The target is a CHC2 zinc finger domain-containing protein from Bacteroidaceae, possibly just one domain of it. Its binding site spans several strands, the neighboring loops and a short stretch of helix, mixing aromatic side chains with positively charged ones.

Target sequence: MNIETAKQINLADYLHSLGYSPVKQQGINLWYKSPLREETEASFKVNTERNQWYDFGLGKGGGIIELAAHLYATDHVPYLLERIAEQTPHVHPVSFFYGTHALPISIC

The binder is an antibody Fv, which starts as: VH: EVKLVESGGGLVQPGGSRKLSCAASGFTFSSYFMAWVRQAPGKGPEWVAFILDDGDDAYYADTVTGRFTISRENAKNTLYLEMSSLRSEDTAMYYCARDKKDGYDPSALDYWGQGTSVTVSS VL: DVVMTQTPLSLPVSLGDQASISCRSSQSLSYRLYASDLHWYLQKPGQSPKLLIYKASNRDSGVPDRFSGSGSGTDFTLKISRVEAEDLGVYFCSQSFGGSYTFGGGTKLEIK

Predicted starting complex, target first:
């Protein structure tokens, strides 16, 4: 997996694979209790069009690689790409079925 | 060239209202976080409000919470600050500023306008 | 709220001197892998502030290499290796951690 492929992974699907579900939805925005800190109010937003997050308690944002960097406490990108791939094995290029349509996986 | 031009300042009586505008050009406005910062005469800058690129979420300094509203119209490349219940301590030069961004992480305010003056006096 | 304290309030220099300005925050600006959210600005008379250093040590585009920033946690420093006439003015530090900005009170760099 390379950086460009990782950035195509749907951030909400990645968060789901880590055990996080949105608390509410407002249009294209999904709100979570932050995976980066303890909180009681949902202040972690995922913009599903931009595929980016913003944590209002931290005043920080990013994409999937930045999220993984903080979760695994490292900025070693090759390591992070391996961890992301392990958590998202079902996110692959488009697949085809005879006589049945398979939905495309999260690609942009 | 990045350009930020504030307008809408002037003399206002205490308890009054004012709406400031900031016209942005020379960059993709809808891709940047924006802020209002004010500076009273002889003082350092004081942050007032901050808004994300999509306009849906904003932060406010405690000194203005409940009285000021930051907003943006991305289609018009314009940032706004609606001010109500104005007090003498709100007297300042008001600057529109762009957040530099590091990916989607806020950073520093890399471009500031020339400012528009608001004076709250009876 | 985070309080930013700058020292000195006034820094008289001769042209060509090294200058050093200190900024201290009331709370640590370090969090996990994030670079410190500490920034430096120069404001010349009659002008709006201009960014010099962002995230403690990164020079903004077009800022001369005689400017350097350093520090972490609560203690930060801006250094000017050889002061030039265009460097005179008021320097502000700021922080942006926690979704807000706060500024220091300023340091006036002026000729002896």
């Amino acid at each position: 997996m390379n950086i460009e492929t990782a950035k195509q992974i749907n951030l909400a699907d990645y968060l789901h694979s880590l055990g996080y579900s949105p608390v509410k939805q407002q249009g294209i925005n999904l709100w979570y209790k932050s995976p980066l800190r303890e909180e009681t109010e949902a202040s972690f937003k995922v913009n599903t069009e931009r595929n980016q997050w913003y944590d209002f308690g931290l005043g920080k944002g990013g994409g999937i690689i930045e999220l993984a960097a903080h979760l695994y406490a490292t900025d070693h990108v090759p390591y992070l790409l391996e961890r992301i791939a392990e958590q998202t094995p079902h996110v692959h290029p488009v697949s085809f079925f005879y006589g049945t349509h398979a939905l495309p996986i999260s690609i942009c | 060239e990045v350009k930020l031009v504030e307008s809408g300042g002037g003399l206002v009586q205490p308890g009054g209202s004012r709406k400031l505008s900031c016209a942005a050009s020379g960059f993709t406005f809808s891709s940047y976080f924006m802020a209002w910062v004010r500076q009273a005469p002889g003082k350092g800058p004081e942050w007032v409000a901050f808004i994300l690129d999509d306009g849906d979420d904003a932060y406010y300094a405690d000194t203005v919470t409940g009285r000021f509203t930051i907003s943006r119209e991305n289609a018009k490349n314009t940032l706004y600050l609606e001010m109500s219940s104005l007090r003498s301590e709100d007297t300042a030069m008001y600057y529109c500023a762009r957040d530099k961004k590091d990916g989607y992480d806020p950073s520093a305010l890399d471009y500031w306008g020339q400012g528009t003056s608001v004076t709250v006096s009876s | 709220d985070v309080v930013m304290t700058q020292t000195p309030l006034s820094l008289p220099v001769s042209l060509g001197d090294q200058a050093s300005i200190s900024c201290r925050s009331s709370q640590s600006l370090s969090y996990r892998l994030y670079a410190s959210d500490l920034h430096w600005y120069l404001q010349k008379p009659g002008q709006s502030p201009k960014l010099l250093i962002y995230k403690a040590s990164n020079r903004d585009s077009g800022v001369p290499d005689r400017f350097s920033g350093s520090g972490s946690g609560t203690d930060f420093t801006l250094k000017i290796s050889r002061v030039e006439a265009e460097d005179l003015g008021v320097y502000f530090c700021s922080q942006s951690f926690g979704g807000s900005y706060t500024f220091g009170g300023g340091t006036k760099l002026e000729i002896k």

Every structure and outcome here is a computed prediction, and none has been measured. Binder residues carry H: or L: for the heavy or light chain and are numbered sequentially along each. Target residues have no prefix, so H70 is a target histidine.

In the starting model, the heavy chain gathers hydrophobic side chains around Y54 and F56, while its aspartates pair with K45 and R50. The light chain's first loop, CDR-L1, reaches K60 and the region from A69 to T74.

The first candidate changes P to L at position H:106, L to F at L:33 and G to T at L:98. What these substitutions do to predicted binding is strengthen it, and the candidate becomes the current lead. L:F33 keeps the leucine's contacts with A69, A73 and T74 and extends to D75. H:L106 gives up Y54 but forms a backbone hydrogen bond with G59, plausibly because leucine has the amide hydrogen that proline lacks. L:T98 loses a backbone hydrogen bond to L58, and elsewhere H:F50 settles against Y54 and F56. No single substitution can be credited.

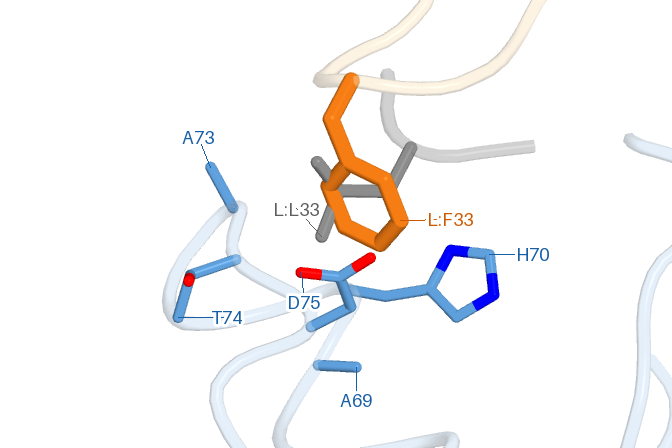
L to F at L:33, with the old side chain gray, the new one orange, and target residues A69, H70, A73, T74 and D75 blue. Dashes in these pictures mark polar contacts in a single prediction; only those that persist from model to model count as bonds in the text.

The next candidate pairs Y to F at position L:34 with G to K at L:99. Next to the current lead, it is predicted to bind far worse. Phenylalanine lacks the hydroxyl of L:Y34, which lies against K60 and hydrogen-bonds to H70. Lysine adds bulk and charge where L:G99 skims the loop from F56 to G59. The variant cannot be placed reliably on the target, so either could be responsible.

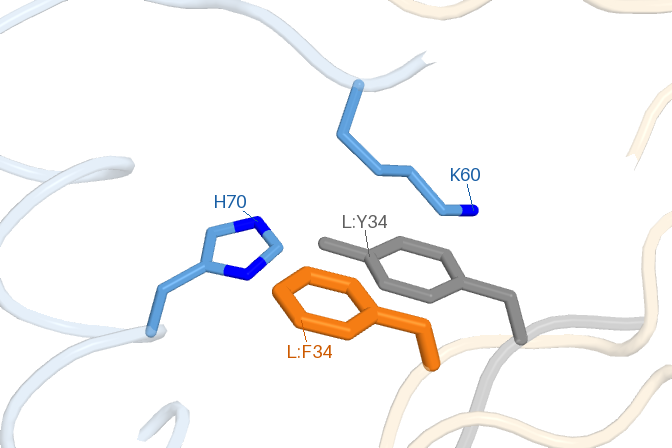
Y to F at L:34, beside target residues K60 and H70.

Another candidate combines L to S at position H:52, F to M at L:33 and F to Y at L:97. In terms of predicted binding, this is a large step backward. In the lead, H:L52 rests on Y54 and F56, L:F33 covers the patch around A73, and L:F97 meets L58. A small, polar serine probably covers the two aromatic rings poorly, but there is no trustworthy structure to separate the three effects.

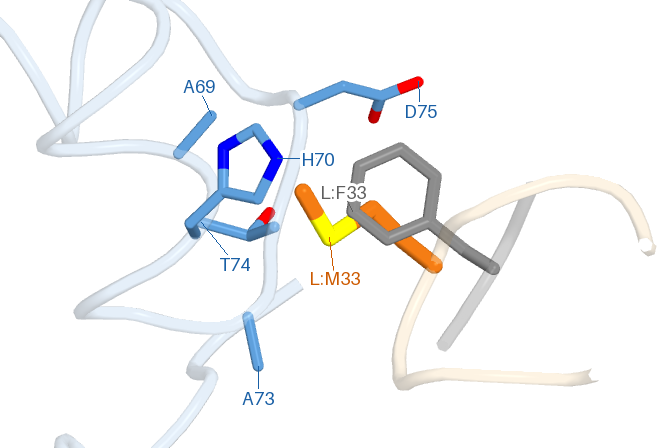
F to M at L:33, with target residues A69, H70, A73, T74 and D75.

With G to L at position L:99 alone, the modelled affinity falls sharply. The new contacts are uncertain, but glycine already brushes F56, G57, L58 and G59, so there is probably no room for a large side chain. Crowding could explain the earlier lysine result too.

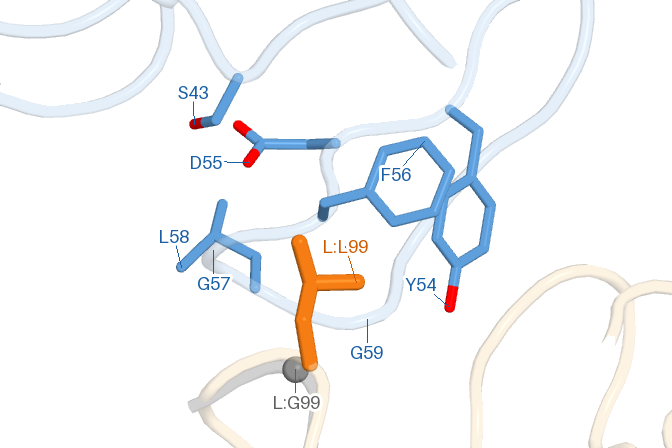
G to L at L:99, laid onto the earlier design's pose, with target residues S43 and Y54 through G59.

Following F to I at position H:50, D to I at L:37 and S to P at L:96, the binder is expected to bind more weakly. These substitutions remove a ring that sits against Y54 and F56, eliminate a salt bridge to K60, and put a rigid proline near L58. Any of them might hurt, and the model settles on no clear arrangement.

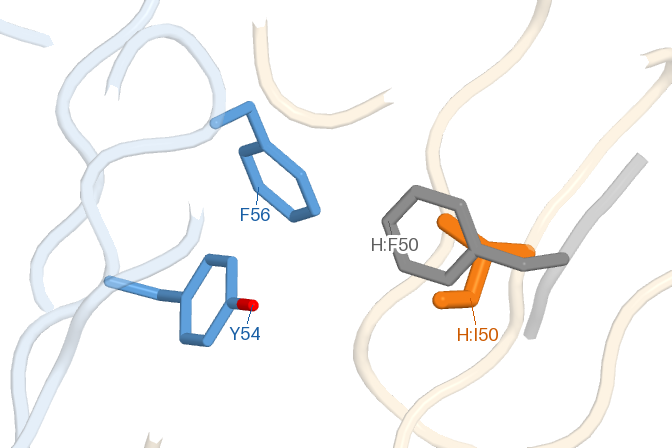
F to I at H:50, beside target residues Y54 and F56.

Next come A to S at position H:58 and G to R at L:99. Their predicted effect is to weaken binding greatly. H:A58 only grazes F56, and the variant's own contacts are unresolved. Arginine is the likelier cause, since lysine and leucine at L:99 accompany similar losses.

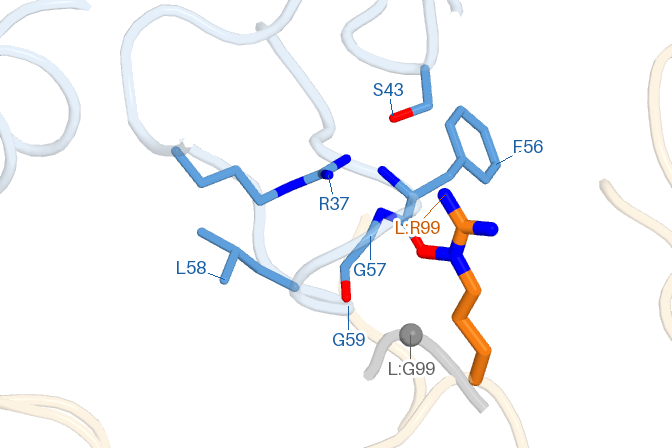
G to R at L:99, with target residues R37, S43 and F56 through G59.

The candidate with only R to G at position L:32 is predicted to bind far worse than the current lead. L:R32 hydrogen-bonds to the backbone of L36 and H70 and leans on H70 and A73. No dependable complex emerges for glycine, which presumably forfeits that contact surface and may also loosen CDR-L1.

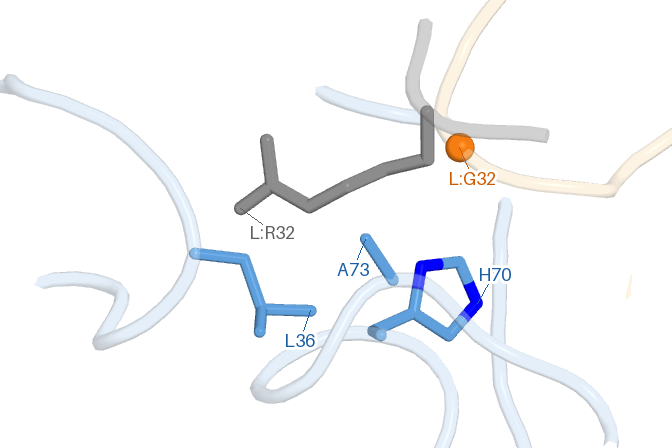
R to G at L:32, with target residues L36, H70 and A73.

Changing F to R at position L:97 is a predicted improvement in binding, and it is carried forward. Phenylalanine sits against L58, whereas arginine makes only glancing contact with G57 and L58. The contacts do not explain the gain.

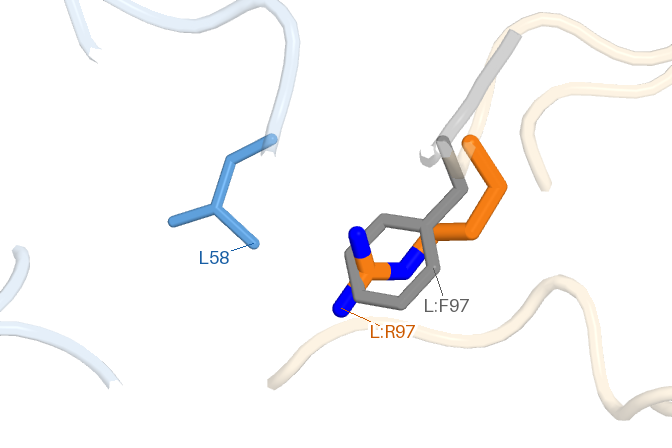
F to R at L:97, beside target residue L58.

With D to Q at position H:57 and R to Y at L:32, the computed affinity drops steeply. H:D57 nestles against W31, K45 and F56 and forms a salt bridge with K45, which neutral glutamine cannot reproduce. L:R32 hydrogen-bonds to the H70 backbone and touches A73, where a broad tyrosine ring may fit badly. Without a reliable structure, both explanations remain guesses.

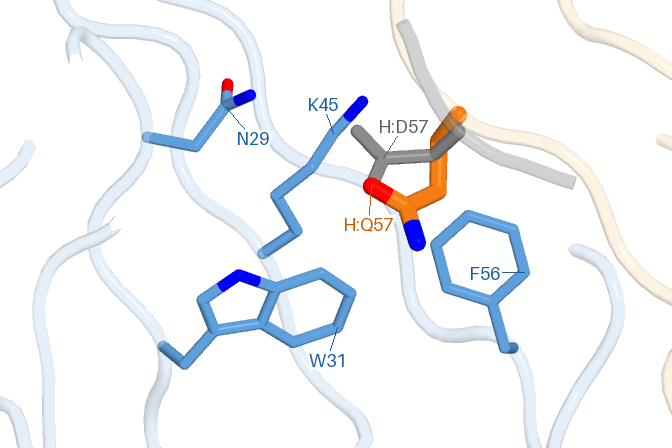
D to Q at H:57, with target residues N29, W31, K45 and F56.

Following F to G at position H:33, Y to T at H:59 and F to Y at L:33, the binder is predicted to hold the target more weakly. H:T59 still meets F56, and L:Y33 keeps A73, T74 and D75 while adding A69. H:G33, however, loses the phenylalanine's contact with Y54. That missing ring is the most plausible cause, though it is not tested alone.

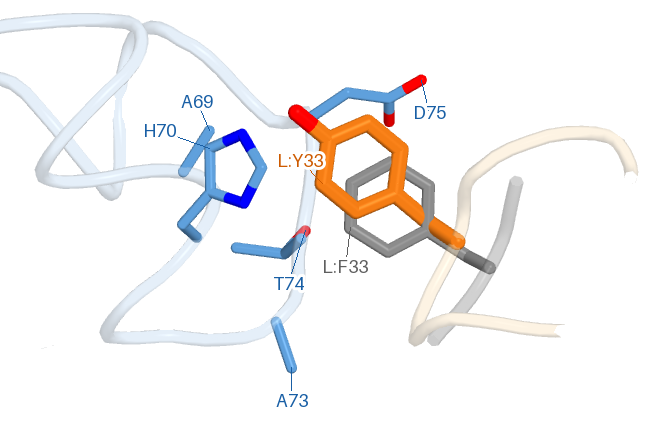
F to Y at L:33, with target residues A69, H70, A73, T74 and D75.

The next candidate changes D to N at position H:99 and Y to L at L:34. Together they strengthen predicted binding, and both join the current lead. Neither residue at H:99 makes lasting contact with the target. L:Y34 rests on H70, while the smaller leucine only brushes K60 and H70. These contacts offer no clear reason for the gain, but they suggest that L:34 does not need tyrosine.

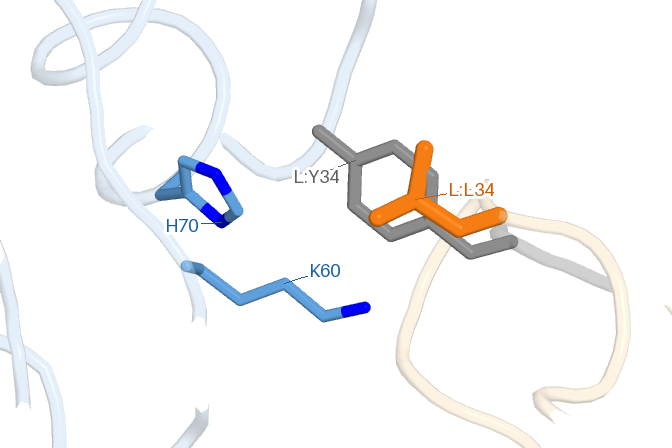
Y to L at L:34, beside target residues K60 and H70.

Next to this lead, the candidate with Y to I at position H:104 and Y to L at L:31 is predicted to bind far worse. H:Y104 lies across Q52, G61 and G62, hydrogen-bonding to Q52 and, through its backbone, to G61. L:Y31 contacts L58, K60 and H70 and hydrogen-bonds to H70. The variant's placement is uncertain, but branched aliphatic side chains offer neither a flat ring nor a hydroxyl, which probably matters at one or both positions.

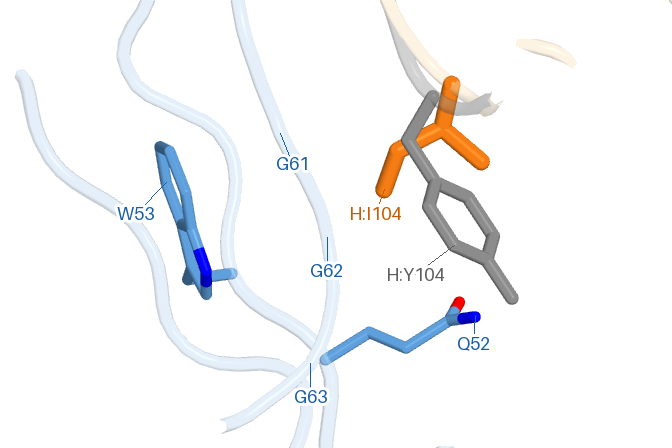
Y to I at H:104, with target residues Q52, W53, G61, G62 and G63.

In terms of modelled binding, D to H at position H:54 with D to M at H:57 is a step backward. Both aspartates form salt bridges with K45, and H:D54 also hydrogen-bonds to N47. Histidine turns to R50 instead, while methionine stays against W31, K45 and F56 without supplying a charge. H:D56 picks up a salt bridge with K45, apparently too little to compensate.

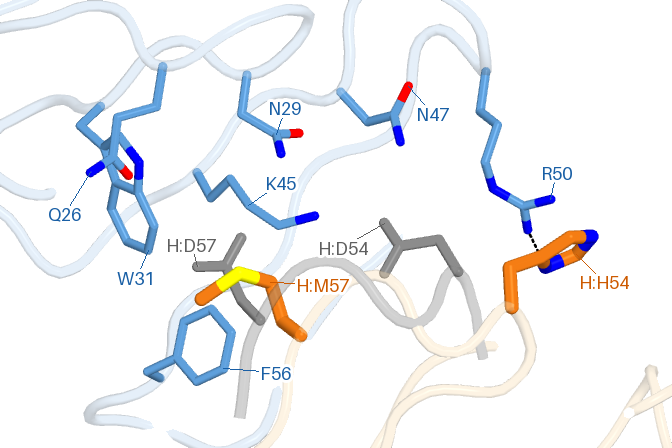
D to M at H:57 and D to H at H:54, with target residues including W31, K45, N47, R50 and F56.

With D to H at position H:105 and R to I at L:32, the predicted affinity rises, and both substitutions are kept. Histidine lies against K60 and G61, giving up the aspartate's hydrogen bond to the G61 backbone. Isoleucine trades hydrogen bonds to the L36 and H70 backbone for packing against H70 and A73. Elsewhere, H:Y104 gains contact with Y54, L:Y31 loses its hydrogen bond to H70, and L:K55 no longer sits near the like-charged K60. The credit cannot be divided, but L:32 seems to need a side chain of suitable shape more than a positive charge.

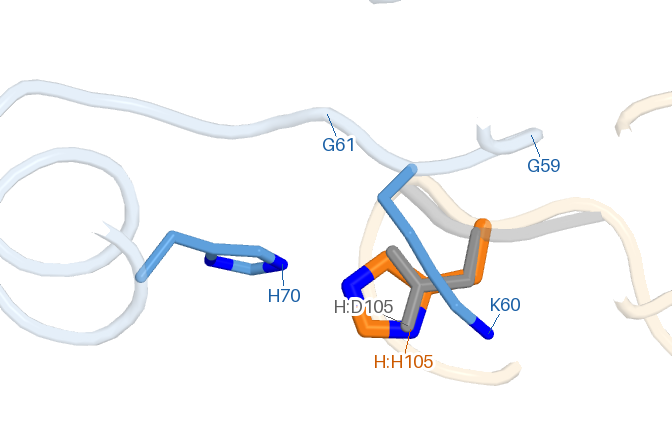
D to H at H:105, with target residues G59, K60, G61 and H70.

This candidate is the best overall. It is predicted to bind far better than the starting design, with moderate confidence in its modelled interface. It carries H:N99, H:H105, H:L106, L:I32, L:F33, L:L34, L:R97 and L:T98.

Final sequence: VH: EVKLVESGGGLVQPGGSRKLSCAASGFTFSSYFMAWVRQAPGKGPEWVAFILDDGDDAYYADTVTGRFTISRENAKNTLYLEMSSLRSEDTAMYYCARNKKDGYHLSALDYWGQGTSVTVSS VL: DVVMTQTPLSLPVSLGDQASISCRSSQSLSYIFLASDLHWYLQKPGQSPKLLIYKASNRDSGVPDRFSGSGSGTDFTLKISRVEAEDLGVYFCSQSRTGSYTFGGGTKLEIK

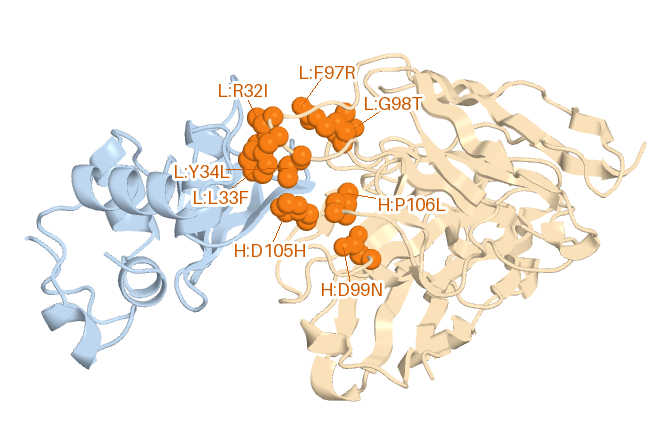
The whole final complex, with the target pale blue, the binder pale orange, and side chains that differ from the start as orange spheres.

Against this target, the predictions favor aromatic and hydrophobic cover for Y54 and F56, supplied by H:F33, H:F50, H:L52 and H:Y59. They also favor acidic partners for the target's positive charges, most clearly H:D54 and H:D57 at K45, with L:D37 at K60 and the untested H:D53 at R50. The best design keeps tyrosines at H:104 and L:31, backbone hydrogen bonds from H:104 and H:106 to G61 and G59, and hydrophobic side chains at L:32 through L:34. Arginine is preferred to phenylalanine at L:97, for reasons that remain unclear.

The firmest warnings, each backed by a single substitution, are against a bulky side chain at L:99 and glycine at L:32. Less directly, the predictions also discourage neutralizing the aspartates that face K45 or shrinking the residues that surround Y54 and F56.